Designing a minibinder against a DUF1266 protein

The target is a DUF1266 domain-containing protein from Brevibacillus laterosporus.

Target sequence: MYLNTENWGIENKEDLLQSLQWLSKEGHRHSFDEMKFFLSTLSERDQLHYIESIPKTSEKYRDYRIVKAYMDRLPLAGIAAWDWGRYANLCRKGAFVGYLSDDEALKLAKQVAVIAQQQYSSWQGFGTSFLIGRQFWWAQTTSESAEKMARFARNLILHPNSLWNQLDWNLPLE

Starting binder: MPRENSSLNRLYRAIERRVRRAAGDDMSDDDVDDLATFYFMAFLMGGGDDVPAVDRFFRLLQR

Predicted starting complex, target first:
């Protein structure tokens, strides 16, 4: 049995563990952070000049536009929230198909939840980082899809009755 | 063999159903999956890992 996910190509437990290791050690955040670091060595004028020199139809242009738009509005952990979300969901899928026991999957998913709690300082920081990471991973969704996603997630983050606003970020995880 | 009764899968499915209901037919399955993953992480970090916690959360949002 194998995971029927078009993005992973996972056919066995070893493939699953390799994907989890990649998310843990590198993830999509690595590319984002490399681009952010490069831009951070340039003046704002030179940042804009560099970006505008990239063919506008390329994925590289889109990626740098997203990094420039958000690099100064993210917490130190950047877009790691996206990688941690993918990690936890992959643990769930691994248990569903039987590559992980229920106990293994729960342990791994809670481990990444602890990491996320340590690397972010607020529900809002985690949530916005997740959504920006999604935009970066997709290269570019349609503006209509992005607006729907943002509107739905806004209530999660900003609603007065949201679980996020009723729980202290620093609550101990068990 | 599929393990539908795993604790993580039960939690995720409960979240996914509520996200699908709120999102309507306009969102793709991939968009719903990404939103469900977002909420799934929130429950894992907040210590709510059961179906009643999911139901309580979405009832609060309806107010």
């Amino acid at each position: 049995m194998y995971l029927n996910t078009e993005n992973w190509g996972i056919e066995n437990k070893e493939d699953l563990l390799q994907s989890l290791q990649w998310l843990s050690k590198e993830g999509h955040r690595h590319s984002f952070d490399e681009m952010k670091f490069f831009l951070s060595t340039l003046s704002e004028r030179d940042q804009l000049h560099y970006i505008e020199s990239i063919p506008k139809t390329s994925e590289k242009y889109r990626d740098y536009r997203i990094v420039k738009a958000y690099m100064d509005r993210l917490p130190l952990a950047g877009i790691a929230a996206w990688d941690w979300g993918r990690y936890a969901n992959l643990c769930r899928k691994g248990a569903f198909v039987g590559y992980l026991s229920d106990d293994e999957a729960l342990k791994l998913a809670k481990q990444v939840a602890v990491i996320a709690q340590q690397q972010y300082s607020s529900w809002q920081g985690f949530g916005t980082s997740f959504l920006i990471g999604r935009q970066f991973w997709w290269a570019q969704t349609t503006s209509e899809s992005a607006e729907k996603m943002a509107r739905f997630a806004r209530n999660l983050i900003l609603h007065p009755n949201s679980l996020w606003n009723q729980l202290d970020w620093n609550l101990p995880l068990e | 063999m599929p393990r539908e009764n795993s604790s993580l899968n039960r939690l995720y499915r409960a979240i996914e159903r509520r996200v699908r209901r709120a999102a309507g037919d306009d969102m793709s399955d991939d968009d719903v999956d990404d939103l469900a993953t977002f909420y799934f992480m929130a429950f894992l970090m907040g210590g709510g890992d059961d179906v009643p916690a999911v139901d309580r959360f979405f009832r609060l949002l309806q107010r």

Every structure and outcome here is a computed prediction, and none is an experimental measurement.

1. Q: In the binder's second helix, M45 rests against target A113, W123, F126 and W169. What does M45L do?

A: It is predicted to be tolerated, without gain, so the starting design remains the running best. Leucine keeps those neighbours and adds target Q117, suggesting that either hydrophobic side chain suits this aromatic pocket.

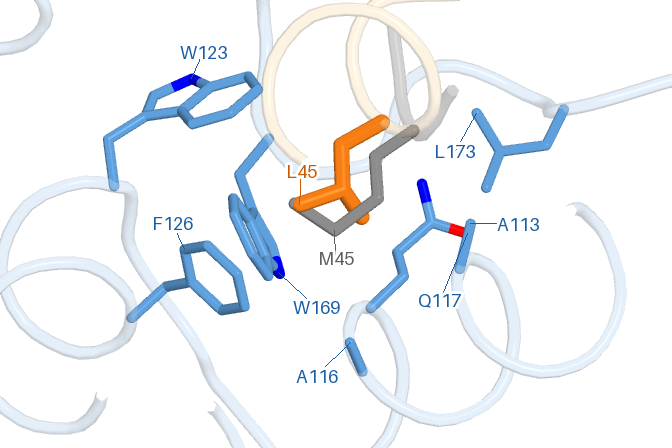
M45L, with the old side chain gray, the new one orange, and target residues including W123, F126 and W169 blue. Here and below, any dashes link polar atoms that lie close in one sampled model; only those that persist from model to model count as bonds in the text.

2. Q: In the first helix, N9 hydrogen-bonds to target R92 and Y12 touches target N89 and R92; in the third, L60 makes a backbone hydrogen bond with target N161. How does N9R+Y12L+L60R fare?

A: This candidate comes out behind in the prediction. R9 bonds to the backbone of target F96 instead, L12 keeps only R92, and R60 grazes target L171. The binder shifts and its opening loop leaves F96, which may explain the loss.

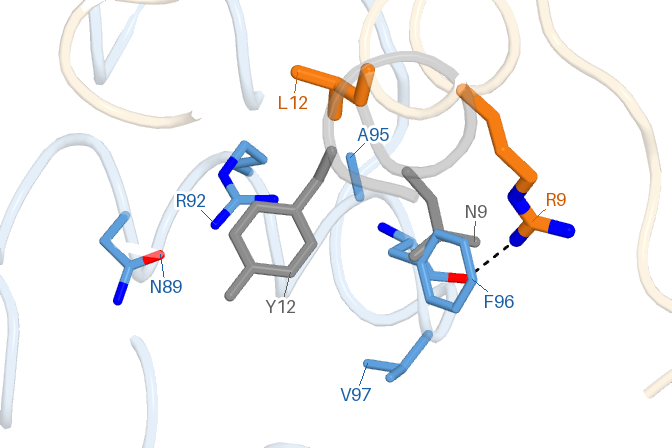
N9R and Y12L near target N89, R92 and F96.

3. Q: First-helix L8 contacts target C91, R92, A105 and L106, M45 occupies its aromatic pocket, and loop residue D49 has no lasting partner. What about L8V+M45H+D49Y?

A: It is less likely to bind, by the model. V8 reaches only target R92 and D102, H45 bonds to the backbone of target W169 but leaves A113 and F126, and Y49 stays free. Two hydrophobic sites are probably less well filled.

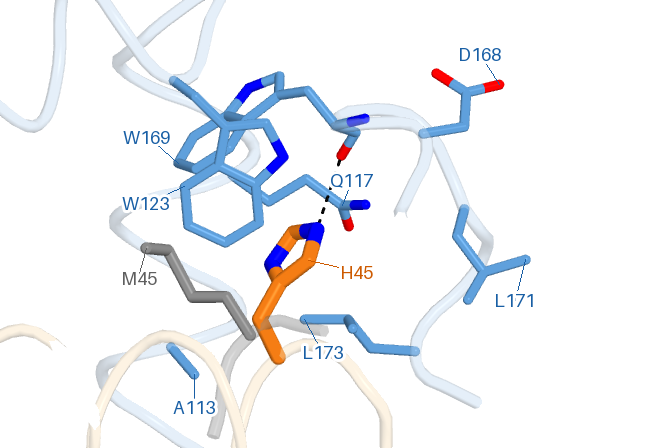
M45H among target Q117, W123 and W169.

4. Q: Second-helix D34 forms a salt bridge with target R134, while loop residue G47 has no regular contact. What follows from D34M+G47A?

A: The pair is predicted to be severely damaging. M34 lies against target W82, F130, L131, R134 and M149, and A47 brushes target L171. The added packing may not repay the lost charge pair, though the alanine could share the blame.

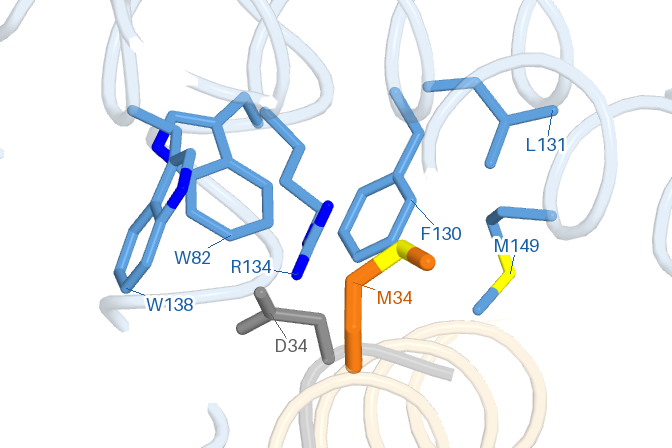
D34M beside target W82, F130 and R134.

5. Q: What if that unengaged loop glycine changes alone, as G47M?

A: The prediction is level, and glycine stays. M47 reaches target L163 and L167, so there seems to be room for a side chain but little reward.

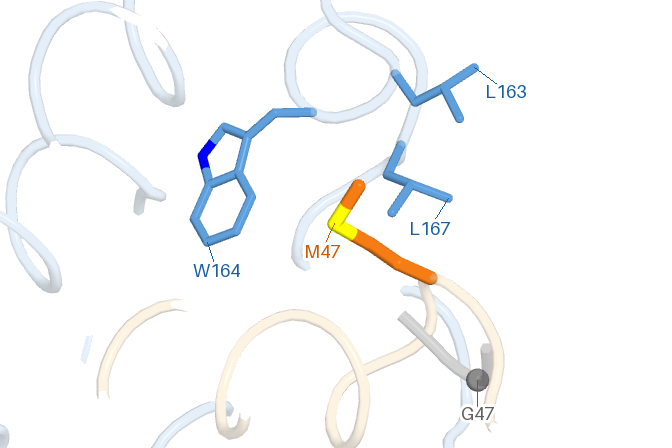
G47M near target L163 and L167, with the old binder laid onto the new pose.

6. Q: G46, ending the second helix, skims target L167 and L173, and L60 has its backbone bond with target N161. Where does G46A+L60V land?

A: It comes out ahead in the prediction and becomes the running best. A46 meets target L173, their backbones sharing a hydrogen bond, and V60 settles against target L167. Alanine may also steady the helix, but the two contributions cannot be separated.

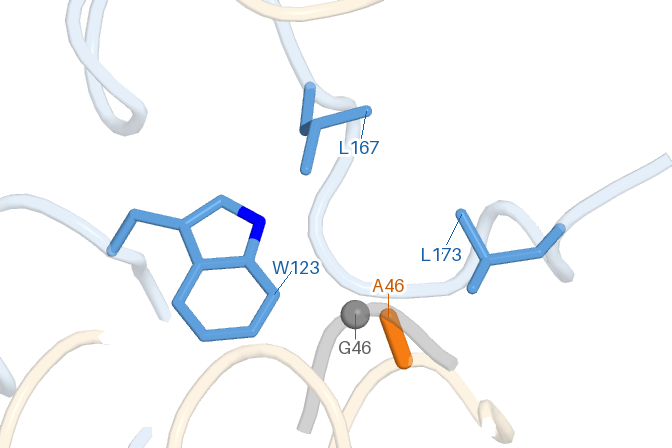
G46A with target W123, L167 and L173.

7. Q: In the second helix, M41 nestles among target W84, G85, V112, A113 and F126, and L44 touches target A109; third-helix A53 grazes target L173. What comes of M41E+L44Y+A53W?

A: By the model, this candidate is far less likely to bind. No reliable bound arrangement emerges, so there are no new contacts to read. Burying glutamate in a hydrophobic pocket is a plausible cause, as is crowding by the new rings.

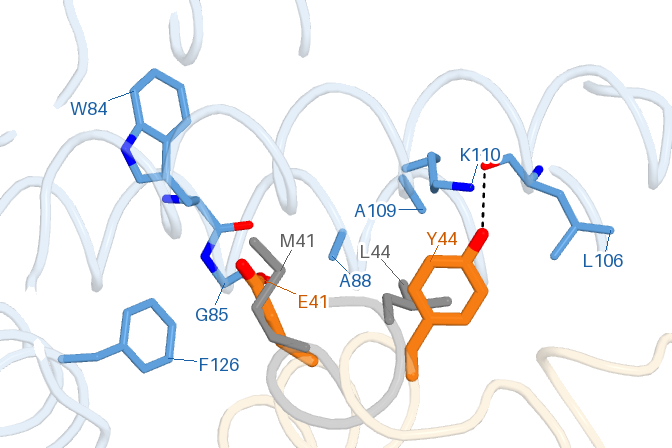
M41E and L44Y with target W84, A109 and F126.

8. Q: Binder D34 now touches target W82 and F152 while pairing with R134. Does the longer reach of D34E matter?

A: The replacement is predicted to be tolerated, but is not kept. E34 retains the R134 salt bridge and the F152 contact. Alongside the methionine candidate, this suggests that charge matters more here than length.

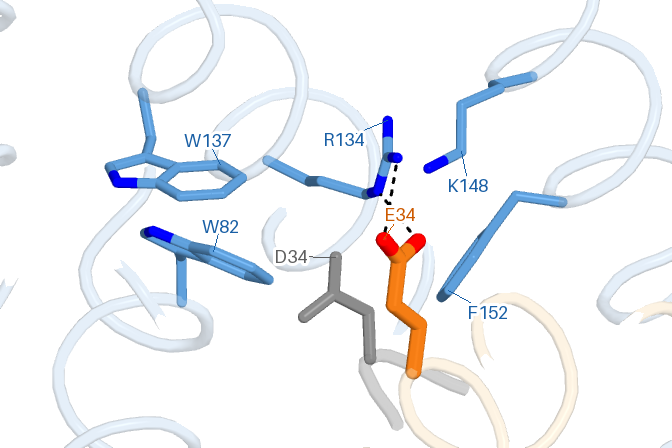
D34E beside target R134 and F152.

9. Q: Second-helix F40 lies against target A88 and R92, F43 against target L173, and third-helix V60 against target L167. How does F40R+F43M+V60I compare?

A: It falls far behind in the prediction. R40 puts positive charge beside target R92, M43 has no stable partner, and I60 only skims target N161, S162 and L163. Repulsion and lost aromatic packing are likely contributors.

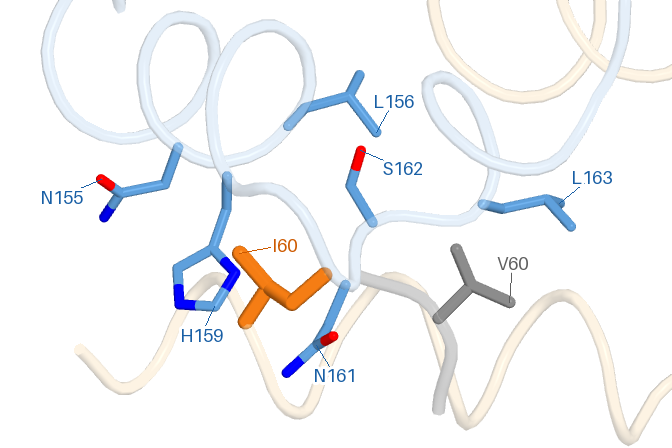
V60I near target N161, S162 and L163, with the old binder overlaid on the new pose.

10. Q: Third-helix F57 sits among target L163, L167 and L173. What is the effect of F57E?

A: The change is predicted to be damaging. E57 touches target S162 and L163, bonding to the latter's backbone, but leaves the other two leucines. A charged group probably suits this oily patch less than a ring does.

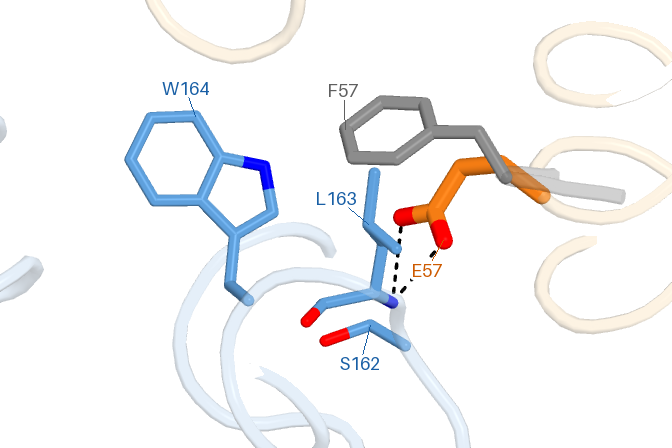
F57E near target S162, L163 and W164, with the old binder superimposed on the new pose.

11. Q: In the second helix, A42 faces target W123 and L44 faces target A109. What happens with A42R+L44K?

A: Binding becomes much less likely, by the model, and the binder cannot be placed with confidence. With no contacts to inspect, one can only infer that long, charged side chains fit this hydrophobic face poorly.

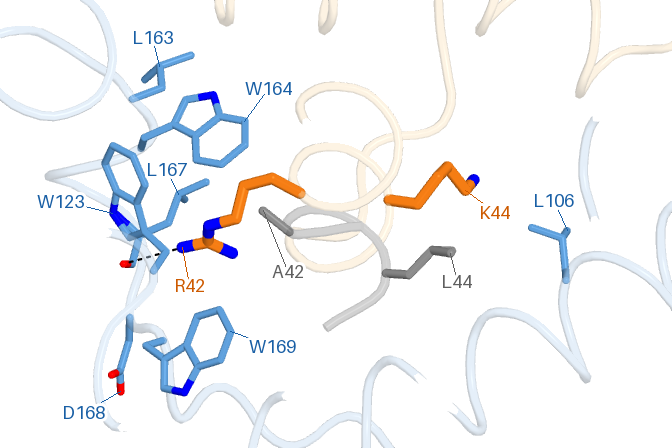
A42R and L44K with target L106, W123 and W164.

12. Q: T37, midway along the second helix, contacts target G85 and F130. What does T37Q bring?

A: The prediction puts it ahead, and Q37 joins the running best. Glutamine lies against target N89 instead, while binder M45 gains a backbone hydrogen bond with target Q117. The amide may suit its polar neighbour, or let the helix settle differently.

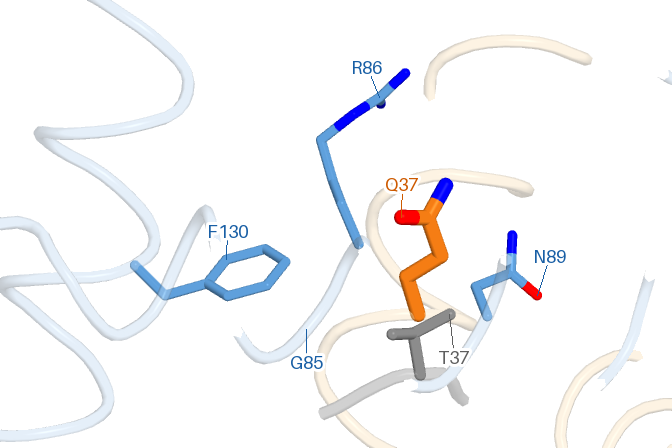
T37Q among target G85, N89 and F130.

13. Q: First-helix R13 has no persistent contact, second-helix L35 touches target M149, F152 and A153, and third-helix R56 brushes target W169. How does R13G+L35V+R56F do?

A: It is less likely to bind, by the model. V35 keeps only F152, and neither G13 nor F56 engages the target. Valine may be too short, and glycine may loosen the first helix.

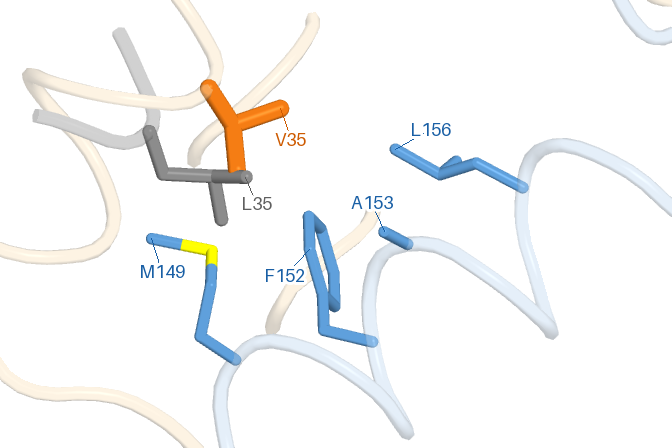
L35V facing target M149, F152 and A153.

14. Q: In the binder's loops, P2 touches target F96 and M27 touches target M149 and F152; second-helix D31 pairs with target R134 and hydrogen-bonds to S145. What of P2L+M27F+D31E?

A: The combination is predicted to be advantageous, and all three are carried forward. L2 adds target V97, and F27 adds target K148. E31 keeps the S145 bond, touches M149 and moves its salt bridge to K148. Broader packing and the new charge pair may both help, though no replacement is isolated.

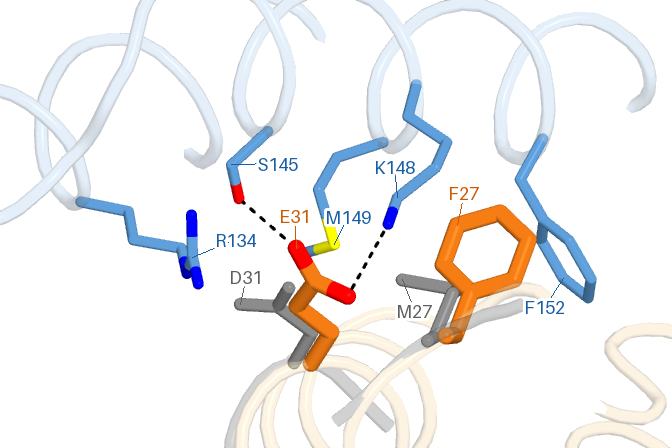
D31E and M27F beside target S145, K148, M149 and F152.

15. Q: Binder Y12 touches target R92, second-helix F38 contacts target F126, G127, F130, A153 and L156, and third-helix L61 meets target N155, L156 and H159. Where does Y12F+F38L+L61I stand?

A: It comes out about even in the prediction, leaving the running best unchanged. F12 keeps R92, L38 keeps F126, F130 and L156, and I61 makes only glancing contacts. New polar links from binder D34 and Q37 to target R86 may offset the reduced packing.

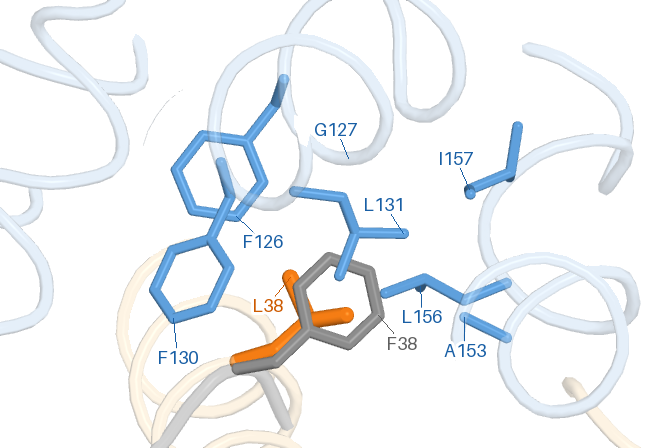
F38L among target F126, F130 and L156.

16. Q: Loop residue R3 shares a backbone hydrogen bond with target F96 and touches G98, while binder F57 now rests on target W169. What results from R3E+F57M?

A: The candidate drops behind in the prediction. E3 keeps the backbone bond but loses G98, and M57 merely brushes target L163. Losing the ring is a plausible cause, consistent with F57E, although R3E may contribute.

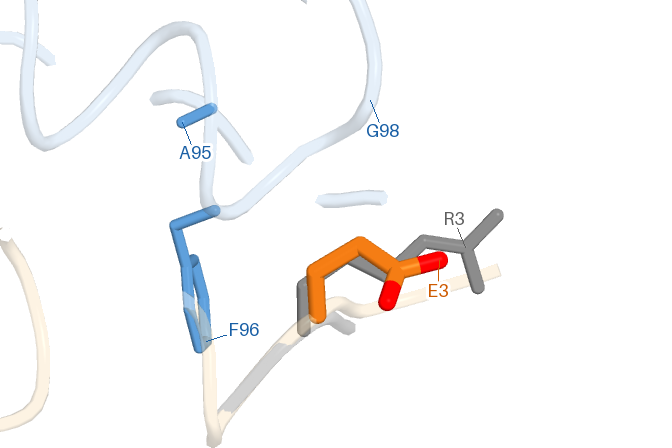
R3E beside target A95, F96 and G98.

17. Q: Binder Q37 contacts target N89, L44 lightly touches target A88, A109 and A113, and F57 meets target W169. How does Q37M+L44Q+F57G turn out?

A: It is predicted to be strongly damaging. M37 spreads over target W82, G85, R86, N89 and F130, while Q44 and G57 make only faint contact. Glycine removes the ring and may weaken the third helix, and glutamine may be too polar for position 44.

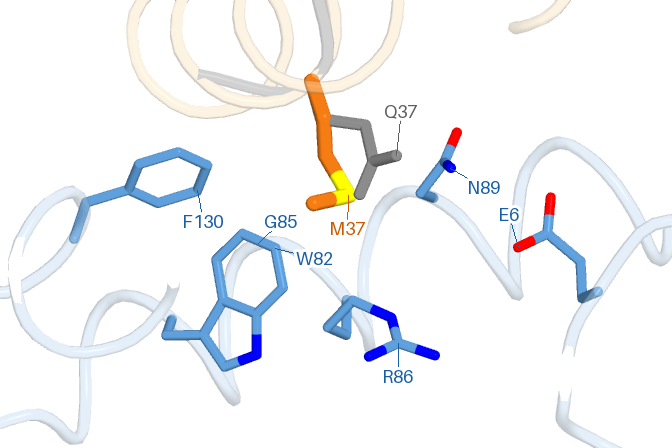
Q37M among target W82, R86, N89 and F130.

18. Q: Binder E31 engages target S145, K148 and M149, and third-helix R59 grazes target L173. What does E31A+R59F do?

A: By the model, it is far less likely to bind. A31 loses both the hydrogen bond and the salt bridge, while F59 finds target Q166. The missing polar links are the likelier cause, though neither replacement is tested alone.

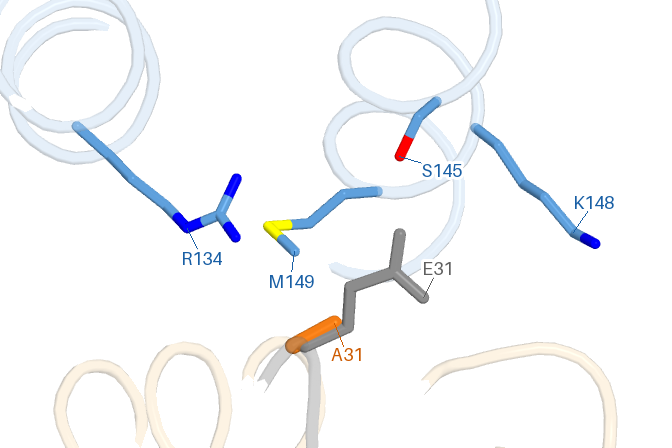
E31A near target S145, K148 and M149.

The overall best is candidate 14, which carries P2L+M27F+D31E+T37Q+G46A+L60V. It comes out far ahead of the start in the prediction, with a confidently modelled interface.

Final binder: MLRENSSLNRLYRAIERRVRRAAGDDFSDDEVDDLAQFYFMAFLMAGGDDVPAVDRFFRVLQR

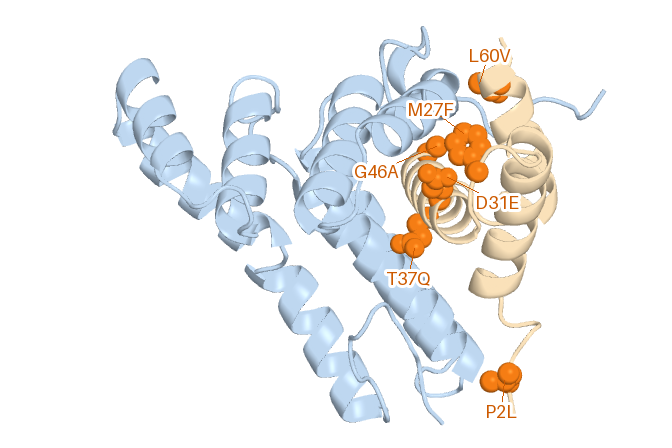
The final complex, with the target pale blue, the binder pale orange and the side chains that differ from the start as orange spheres.

The predictions favor a hydrophobic face on the binder's second helix, with L35, F38, F40, M41, A42 and M45 covering a surface that includes target W84, A88, W123, F126, F130 and F152. Leucine is tolerated at 45 and, in one combination, at 38. Acidic side chains at binder positions 31 and 34 pair with target K148 and R134, and glutamine at 37 is the only replacement predicted to help on its own.

Around that helix, the favored binder keeps leucine at 8 and phenylalanine at 57. Its L2, F27, A46 and V60 belong to advantageous combinations, so their separate worth is unknown.

The predictions argue against charge at binder positions 41, 42, 44 and 57, added positive charge beside target R92, shortening L8 or L35, and removing either acid. Apart from position 57, these warnings rest on combined replacements. Extra hydrophobic contact alone is no assurance of better predicted binding.